# A minibinder for a putative Tetrahymena topoisomerase

The target was a putative DNA topoisomerase from Tetrahymena thermophila, possibly a single domain of it.

Target sequence: MKQQIKYYHQLEEFQNSSLQSHQVLHIDLSENEISDQGVLVLGSALENCTNLSNLTLCLVVNQIGDQGASALGFSLANCTNLSNLTLDFRGNEIGDQGALVLGFTLANCTNLSKLELYLGENQIHQSQQLKVKSKCLKSKRLVTFEICFY

Starting binder, 91 residues: MNKELVDLFLKFFNEEDFEDFTDAEEVKAAGLFVKVIIDNVLKNLSEKELKEVRKKARKFKKKLEKRLEETEDESQRREYKRLIELLEEII

Structure prediction before any mutation:
Amino acid sequence: MKQQIKYYHQLEEFQNSSLQSHQVLHIDLSENEISDQGVLVLGSALENCTNLSNLTLCLVVNQIGDQGASALGFSLANCTNLSNLTLDFRGNEIGDQGALVLGFTLANCTNLSKLELYLGENQIHQSQQLKVKSKCLKSKRLVTFEICFY
Amino acid sequence: MNKELVDLFLKFFNEEDFEDFTDAEEVKAAGLFVKVIIDNVLKNLSEKELKEVRKKARKFKKKLEKRLEETEDESQRREYKRLIELLEEII
């Protein structure tokens, strides 16, 4: 049985959709001026996607900082059926603390086995990048992970 | 319902995960983690879940108070104090 991929390009359209029906989601909110507050709204909607197993979430070139990125990590950790995640944060305002918290929260998602995380063009110092990767290396659940700072 | 978030909180303050919290950037990250919990998680926890979180917060606060006594660097002392204050908001 083939699962249908649902695509969204506007936060309001996703938020108002049949959230519990989604199993495979592609959400592209790139260049949508999403703030930390917008990410909180997105995270809350994702928590209501109780059947979500595969998520591709593109948030490229927005205004997301440490608090938004960290809060999204908590929301995704509460998506207990999520097994595959691609999360693209390139071109935001995420710093070292946000990256560390995000790495920790994603590495400890119970059913997550595949992670692709893109953090390029943020405010993360090169000296901290290995520490972020090391949080994911401590996870015994992740079979495949890729964290890119470019 | 919120078991995953409580488990995440309990794990965050495990010494194996954060190298005894002697790294300044990890202490700052712990502050961010606790702040996000206060702002977005605590209101959704059951009485039982809050009890578990508060117990862990008290244990970790005691560890930080000991570290604060052993630390001479004013910048590091300030970060420990900030984290202790945040934990007190949970307790």
């Amino acid at each position: 049985m083939k699962q249908q991929i649902k695509y969204y390009h506007q936060l309001e359209e996703f938020q108002n959709s049949s959230l519990q029906s989604h199993q495979v989601l592609h959400i592209d909110l790139s260049e949508n001026e999403i703030s930390d507050q917008g990410v909180l709204v997105l995270g809350s909607a994702l928590e209501n996607c109780t059947n979500l197993s595969n998520l591709t979430l593109c948030l490229v070139v927005n205004q997301i900082g440490d608090q938004g990125a960290s809060a999204l990590g908590f929301s995704l950790a509460n998506c207990t059926n999520l097994s595959n995640l691609t999360l693209d944060f390139r071109g935001n305002e995420i710093g070292d603390q946000g990256a560390l918290v995000l790495g920790f929260t994603l590495a400890n998602c119970t059913n997550l086995s595949k992670l692709e995380l893109y953090l390029g063009e943020n405010q993360i110092h090169q000296s901290q990048q290995l520490k972020v990767k090391s949080k994911c290396l401590k996870s015994k659940r992740l079979v495949t992970f890729e964290i890119c700072f470019y | 319902m919120n078991k995953e978030l409580v488990d995440l909180f309990l794990k965050f303050f495990n010494e194996e995960d954060f190298e005894d919290f002697t790294d300044a950037e990890e202490v700052k990250a712990a502050g961010l983690f606790v702040k996000v919990i206060i702002d977005n998680v605590l209101k959704n926890l059951s009485e039982k879940e809050l009890k578990e979180v508060r117990k862990k917060a008290r244990k970790f606060k005691k560890k930080l108070e000991k570290r604060l006594e052993e630390t001479e660097d004013e910048s590091q002392r300030r970060e420990y104090k900030r984290l202790i204050e945040l934990l007190e908001e949970i307790i």

The site was a largely helical face, with the target's F74, L100, V101 and F104 bordered by polar residues and by K131, K135 and K138. All structures and binding changes here were computed, and none was checked by measurement. Each variant was built on, and compared with, the best design so far, called the incumbent.

## Helices 1 to 3 along the target face

The L5→F/L8→F/E25→D variant was predicted to engage the target far less strongly than the starting incumbent. In binder helix 1, F5 kept the leucine's contacts with target F74 and N78, but F8 lost target F104. In helix 3, D25 traded a hydrogen bond to target Q97 for one to Q128 and a salt bridge to K131. The rigid rings may have fitted less well than leucines, though no swap was tested alone.

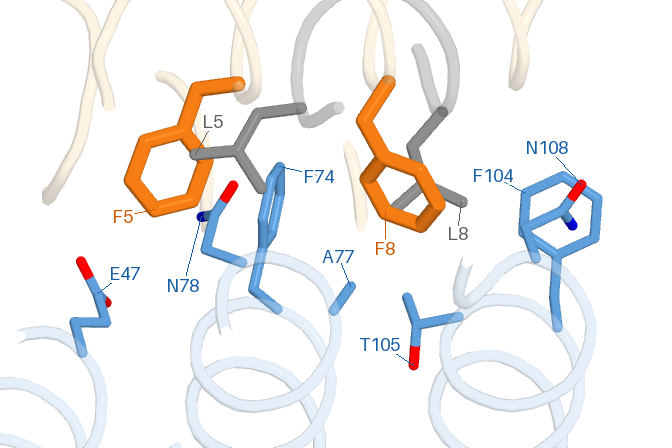
L5→F and L8→F near target F74, N78 and F104, with old side chains gray, new ones orange and target residues blue. The close-ups each come from a single predicted structure, whose polar contacts are dashed; the discussion ignores those that don't recur across predictions.

Modelled in complex, F18→Y/E26→D was seemingly a weaker binder. In helix 2, F18 had rested against target F104 and K135, whereas tyrosine made no lasting contact. D26 turned packing against target K131 into a salt bridge, and binder D20 paired with target K135 and K138. These new charge pairs did not bring a net gain.

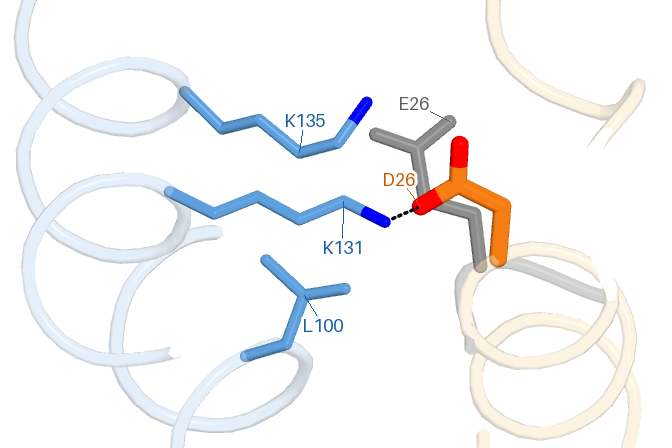
E26→D beside target L100, K131 and K135.

For F18→Y/K28→H/L32→R, the predicted reading was a large loss in affinity. No reliable binding arrangement emerged. In helix 3, K28 had leaned on target Q97, and L32 had nestled among target D66, Q67, S70, Q97 and V101. A long, charged arginine plausibly suited that enclosed spot poorly, but the other swaps may have contributed.

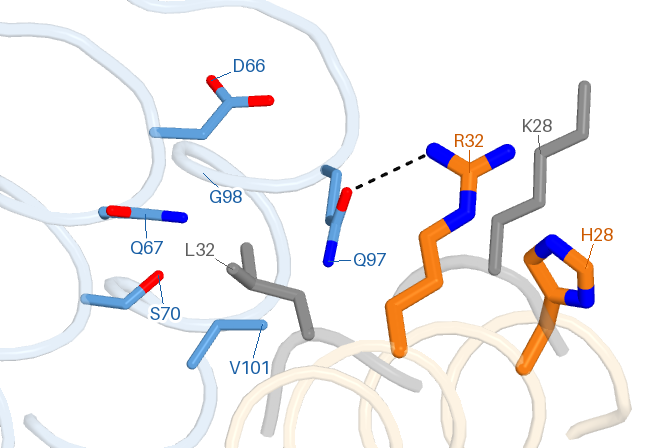
L32→R and K28→H near target D66, Q67, S70, Q97 and V101.

The modelled grip of F12→L/D17→E/L32→V loosened sharply. L12 still met target F104, but E17 only grazed it and lacked the backbone hydrogen bond D17 had made to target K135. V32 kept target Q97 and V101 while losing D66, Q67 and S70, suggesting that valine was too short to fill leucine's place.

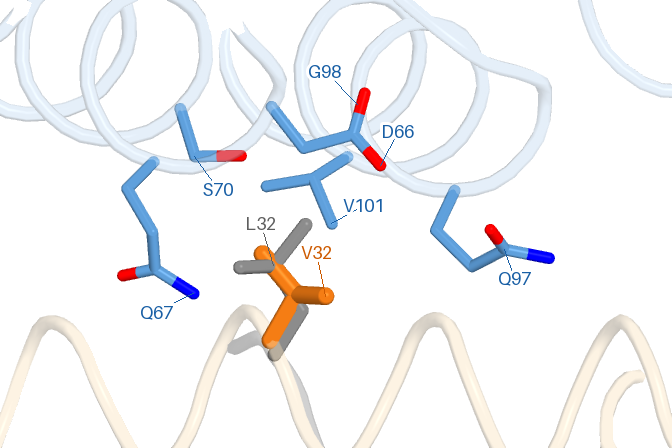
L32→V among target D66, Q67, S70, Q97 and V101.

Once N2→D/L8→N was made, the binder was expected to hold the target far more loosely. N2, in the opening loop, had only brushed target N78, and D2 made no stable contact. N8 gave up the leucine's packing against target F74, F104, T105 and N108, and binder L5 lost F74 too. A small polar amide was probably a poor partner for those aromatic rings.

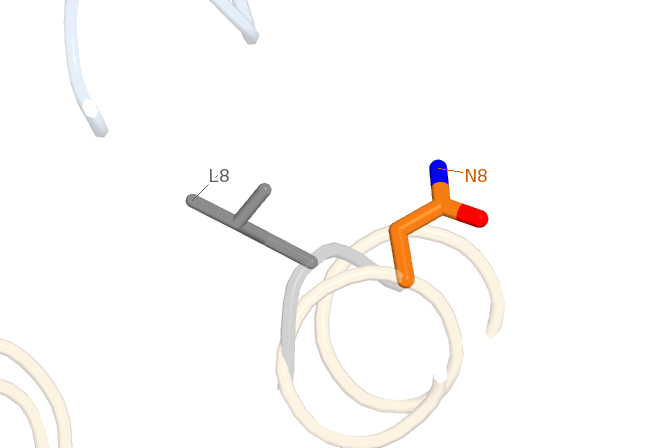
L8→N, with the old binder laid onto the new pose and no target residue near enough to draw.

N2→Q/F12→P/E25→Y appeared strongly detrimental to predicted binding. Q2 made no lasting contact. Y25 lay against target D96 and Q128, removing a like-charge pairing with D96 but also the hydrogen bond to Q97. P12 still touched target F104, although proline lacks a backbone amide hydrogen and may have strained helix 1.

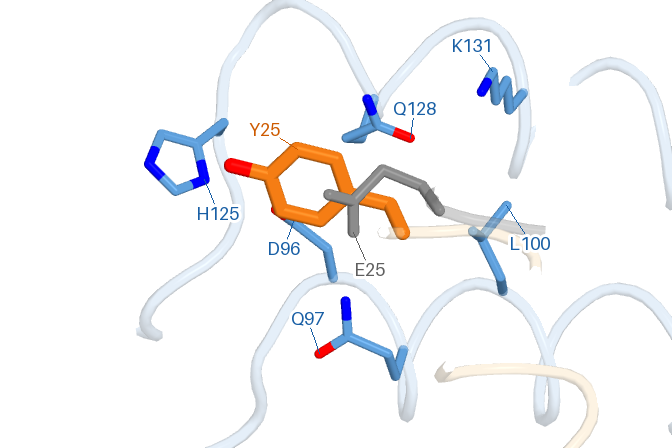
E25→Y near target D96, Q97 and Q128.

The K11→N/L32→S/F33→W variant was computed to engage the target much less strongly, with no dependable placement. Binder K11 had sat near the like-charged target R141, and F33 had packed against target F74, V101 and F104. Serine offered little nonpolar surface at position 32, and tryptophan may have crowded position 33.

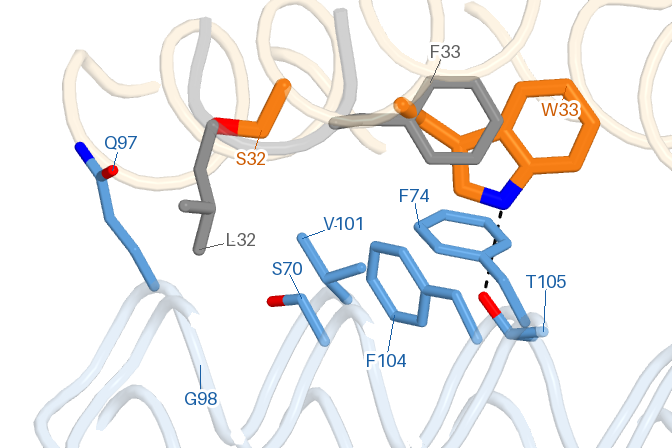
L32→S and F33→W near target F74, Q97, V101 and F104.

## Helix 2 and flanking positions

In the model, F18→L/K43→P was seemingly no different as a binder, and the incumbent stayed. Position 43, in helix 3, had no regular target contact before or after. L18 lost the ring's contacts with target F104 and K135, suggesting that they were dispensable and that their loss alone did not explain the earlier F18→Y results.

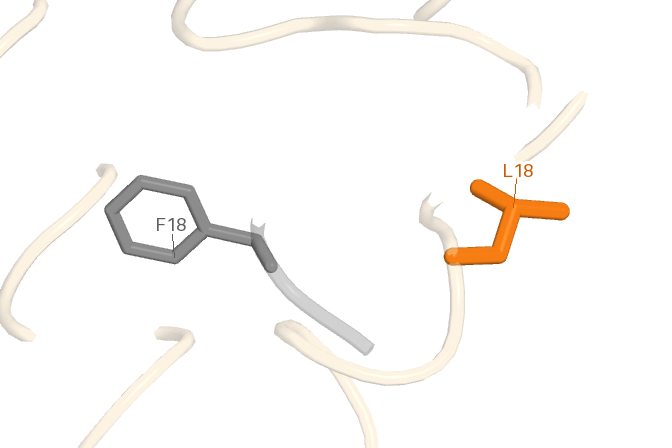
F18→L, with the old binder laid onto the new pose and no target residue within drawing range.

The computed verdict on E4→P/D17→G/E19→N was a probable gain in affinity, and all three swaps were carried forward. P4, early in helix 1, kept its packing on target T80 but lost a hydrogen bond to T110. G17 gave up target F104 and K135, and N19 lost a faint contact with target K138. Binder D20 now made a backbone hydrogen bond to K135 and a salt bridge to K138, so helix 2 may have settled more favorably against these lysines.

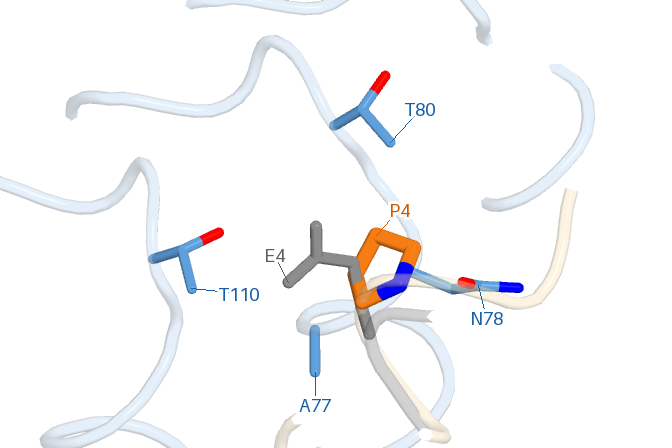
E4→P near target N78, T80 and T110.

## Helix 3 and the target's Q97

The predicted grip of D20→V/K28→Y/A29→I loosened greatly against this new incumbent, and no trustworthy complex emerged. Valine could not form D20's salt bridges to target K135 and K138. Binder A29 had sat against target Q97 and L100, where a branched isoleucine, with tyrosine next door, may have been too bulky.

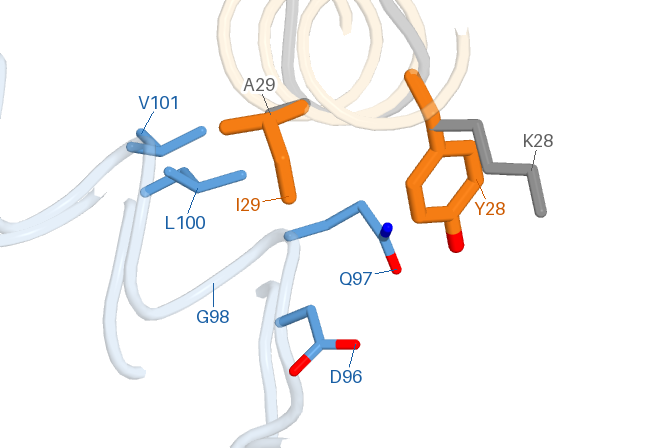
A29→I and K28→Y near target Q97, L100 and V101, with the variant laid onto the earlier design's pose.

With D20→T/A29→Y made, the binder was expected to grip far more loosely, again without a credible placement. As before, position 20 lost its charge and position 29 grew. Lost attraction or crowding at target Q97 and L100 could explain both results.

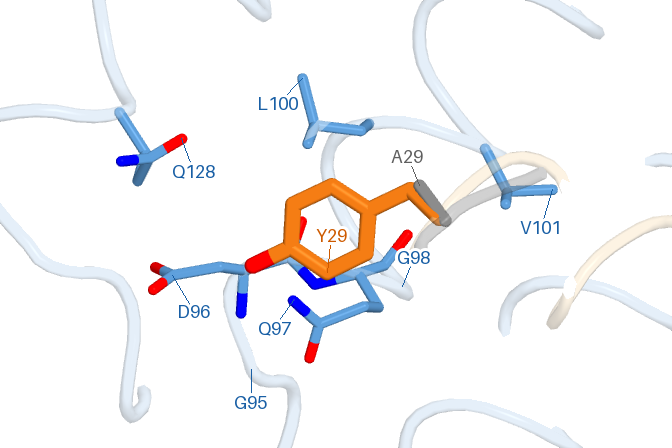
A29→Y near target D96, Q97 and L100, with the variant laid onto the earlier design's pose.

N2→D/K28→E appeared severely detrimental in the prediction. D2 lost the light contact with target N78. E28 kept its packing on target Q97 and added a hydrogen bond, but binder E25 lost its own bond to Q97, and L8 lost target F104. Extra negative charge near binder E25 and target D96 may have been unfavorable, though D2 could also have mattered.

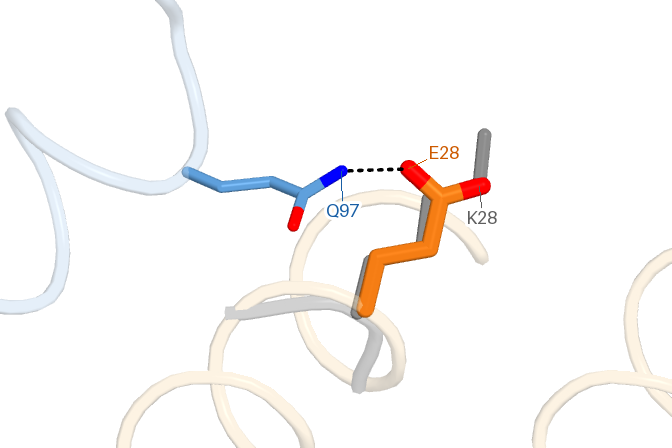
K28→E beside target Q97.

## Around the target's F104 and N78

The F12→M/K63→L variant was predicted to engage the target about as strongly as the incumbent and was not kept. Methionine packed on target F104 as phenylalanine had, suggesting that no ring was required. Position 63, in helix 4, stayed out of the interface.

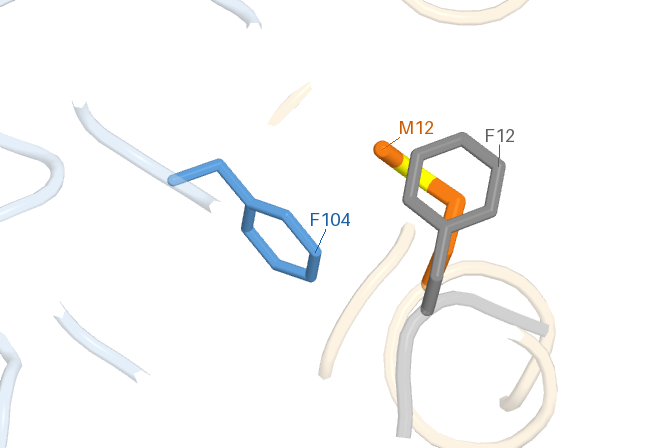
F12→M beside target F104.

Modelled with the target, M1→S/F21→M was seemingly a stronger binder and became the incumbent. S1 only skimmed target N78, as methionine had. M21, in helix 2, lost the ring's packing on target F104 and K135, while binder K11 gained F104. The contacts did not clearly explain the improvement.

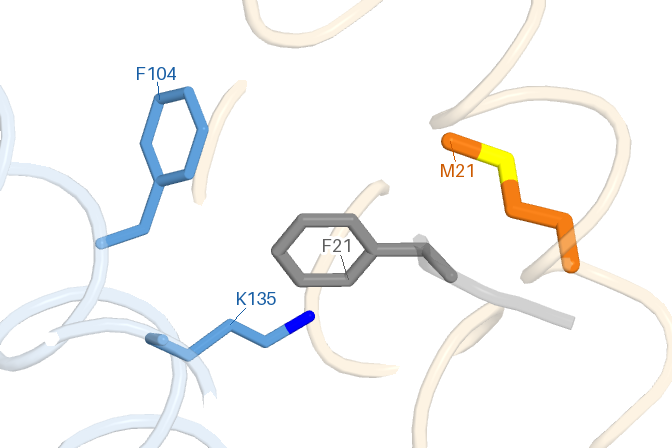
F21→M near target F104 and K135.

For F12→R/I37→Y, the prediction read as a probable gain in affinity, and both swaps were kept. R12 still packed on target F104, and Y37, in helix 3, on target F74. Binder V36 gained target Q67, while D20 lost its salt bridge to K138. Arginine can lie flat on an aromatic ring and tyrosine can stack with one, so either swap might have helped.

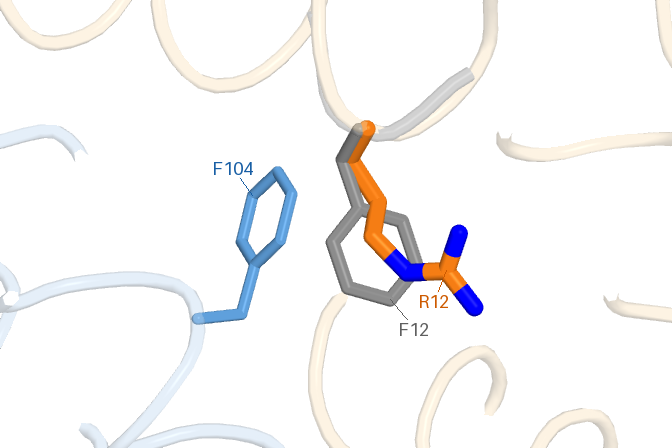
F12→R beside target F104.

The computed grip of N2→H/K3→E neither tightened nor loosened, leaving the incumbent in place. By now binder N2 made a hydrogen bond to target N78, which H2 reduced to a glancing touch. Position 3 made no stable contact either way. That peripheral bond seemed to matter little.

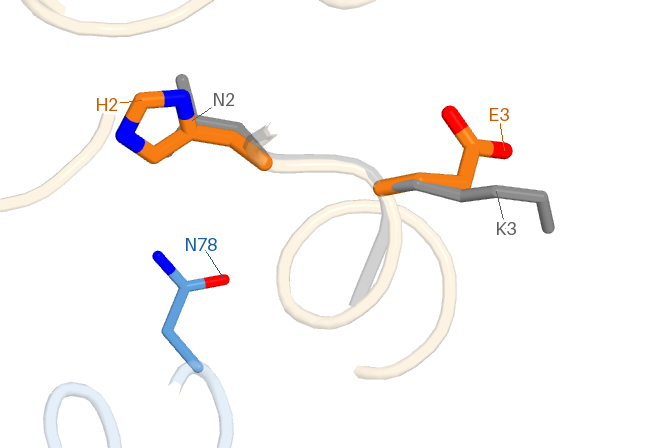
N2→H and K3→E near target N78.

## The complete interface

The best design carried M1→S/E4→P/F12→R/D17→G/E19→N/F21→M/I37→Y. It was predicted to bind far better than the start, with a confidently modelled interface.

Final sequence: SNKPLVDLFLKRFNEEGFNDMTDAEEVKAAGLFVKVYIDNVLKNLSEKELKEVRKKARKFKKKLEKRLEETEDESQRREYKRLIELLEEII

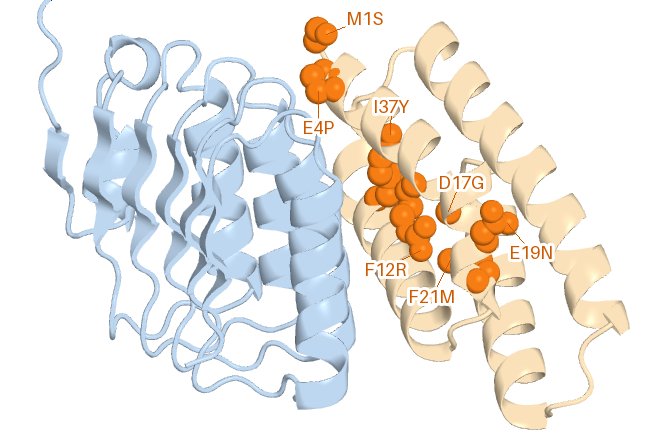
The whole final complex, with the target pale blue, the binder pale orange and side chains differing from the start as orange spheres.

The predictions favored a nonpolar core from binder helices 1 and 3: leucines at 5 and 8 against target F74, leucine at 32 reaching Q67 and V101, and F33 with the untested V36 alongside. They favored a small A29 against target Q97 and L100, with K28 and E25 retained nearby. Target F104 accepted phenylalanine, methionine or arginine at binder position 12, and F74 accepted isoleucine or tyrosine at 37. Acidic binder residues, finally E16, D23 and E26, complemented target K138, K131 and K135, although added salt bridges did not guarantee a gain.

Since swaps always came in groups, the cautions are inferences. The predictions argued against rings at binder positions 5 and 8, polar residues at 8 or 32, a shorter side chain at 32, more bulk at 29 or 33, proline at 12, glutamate at 28 and loss of the aspartate at 20.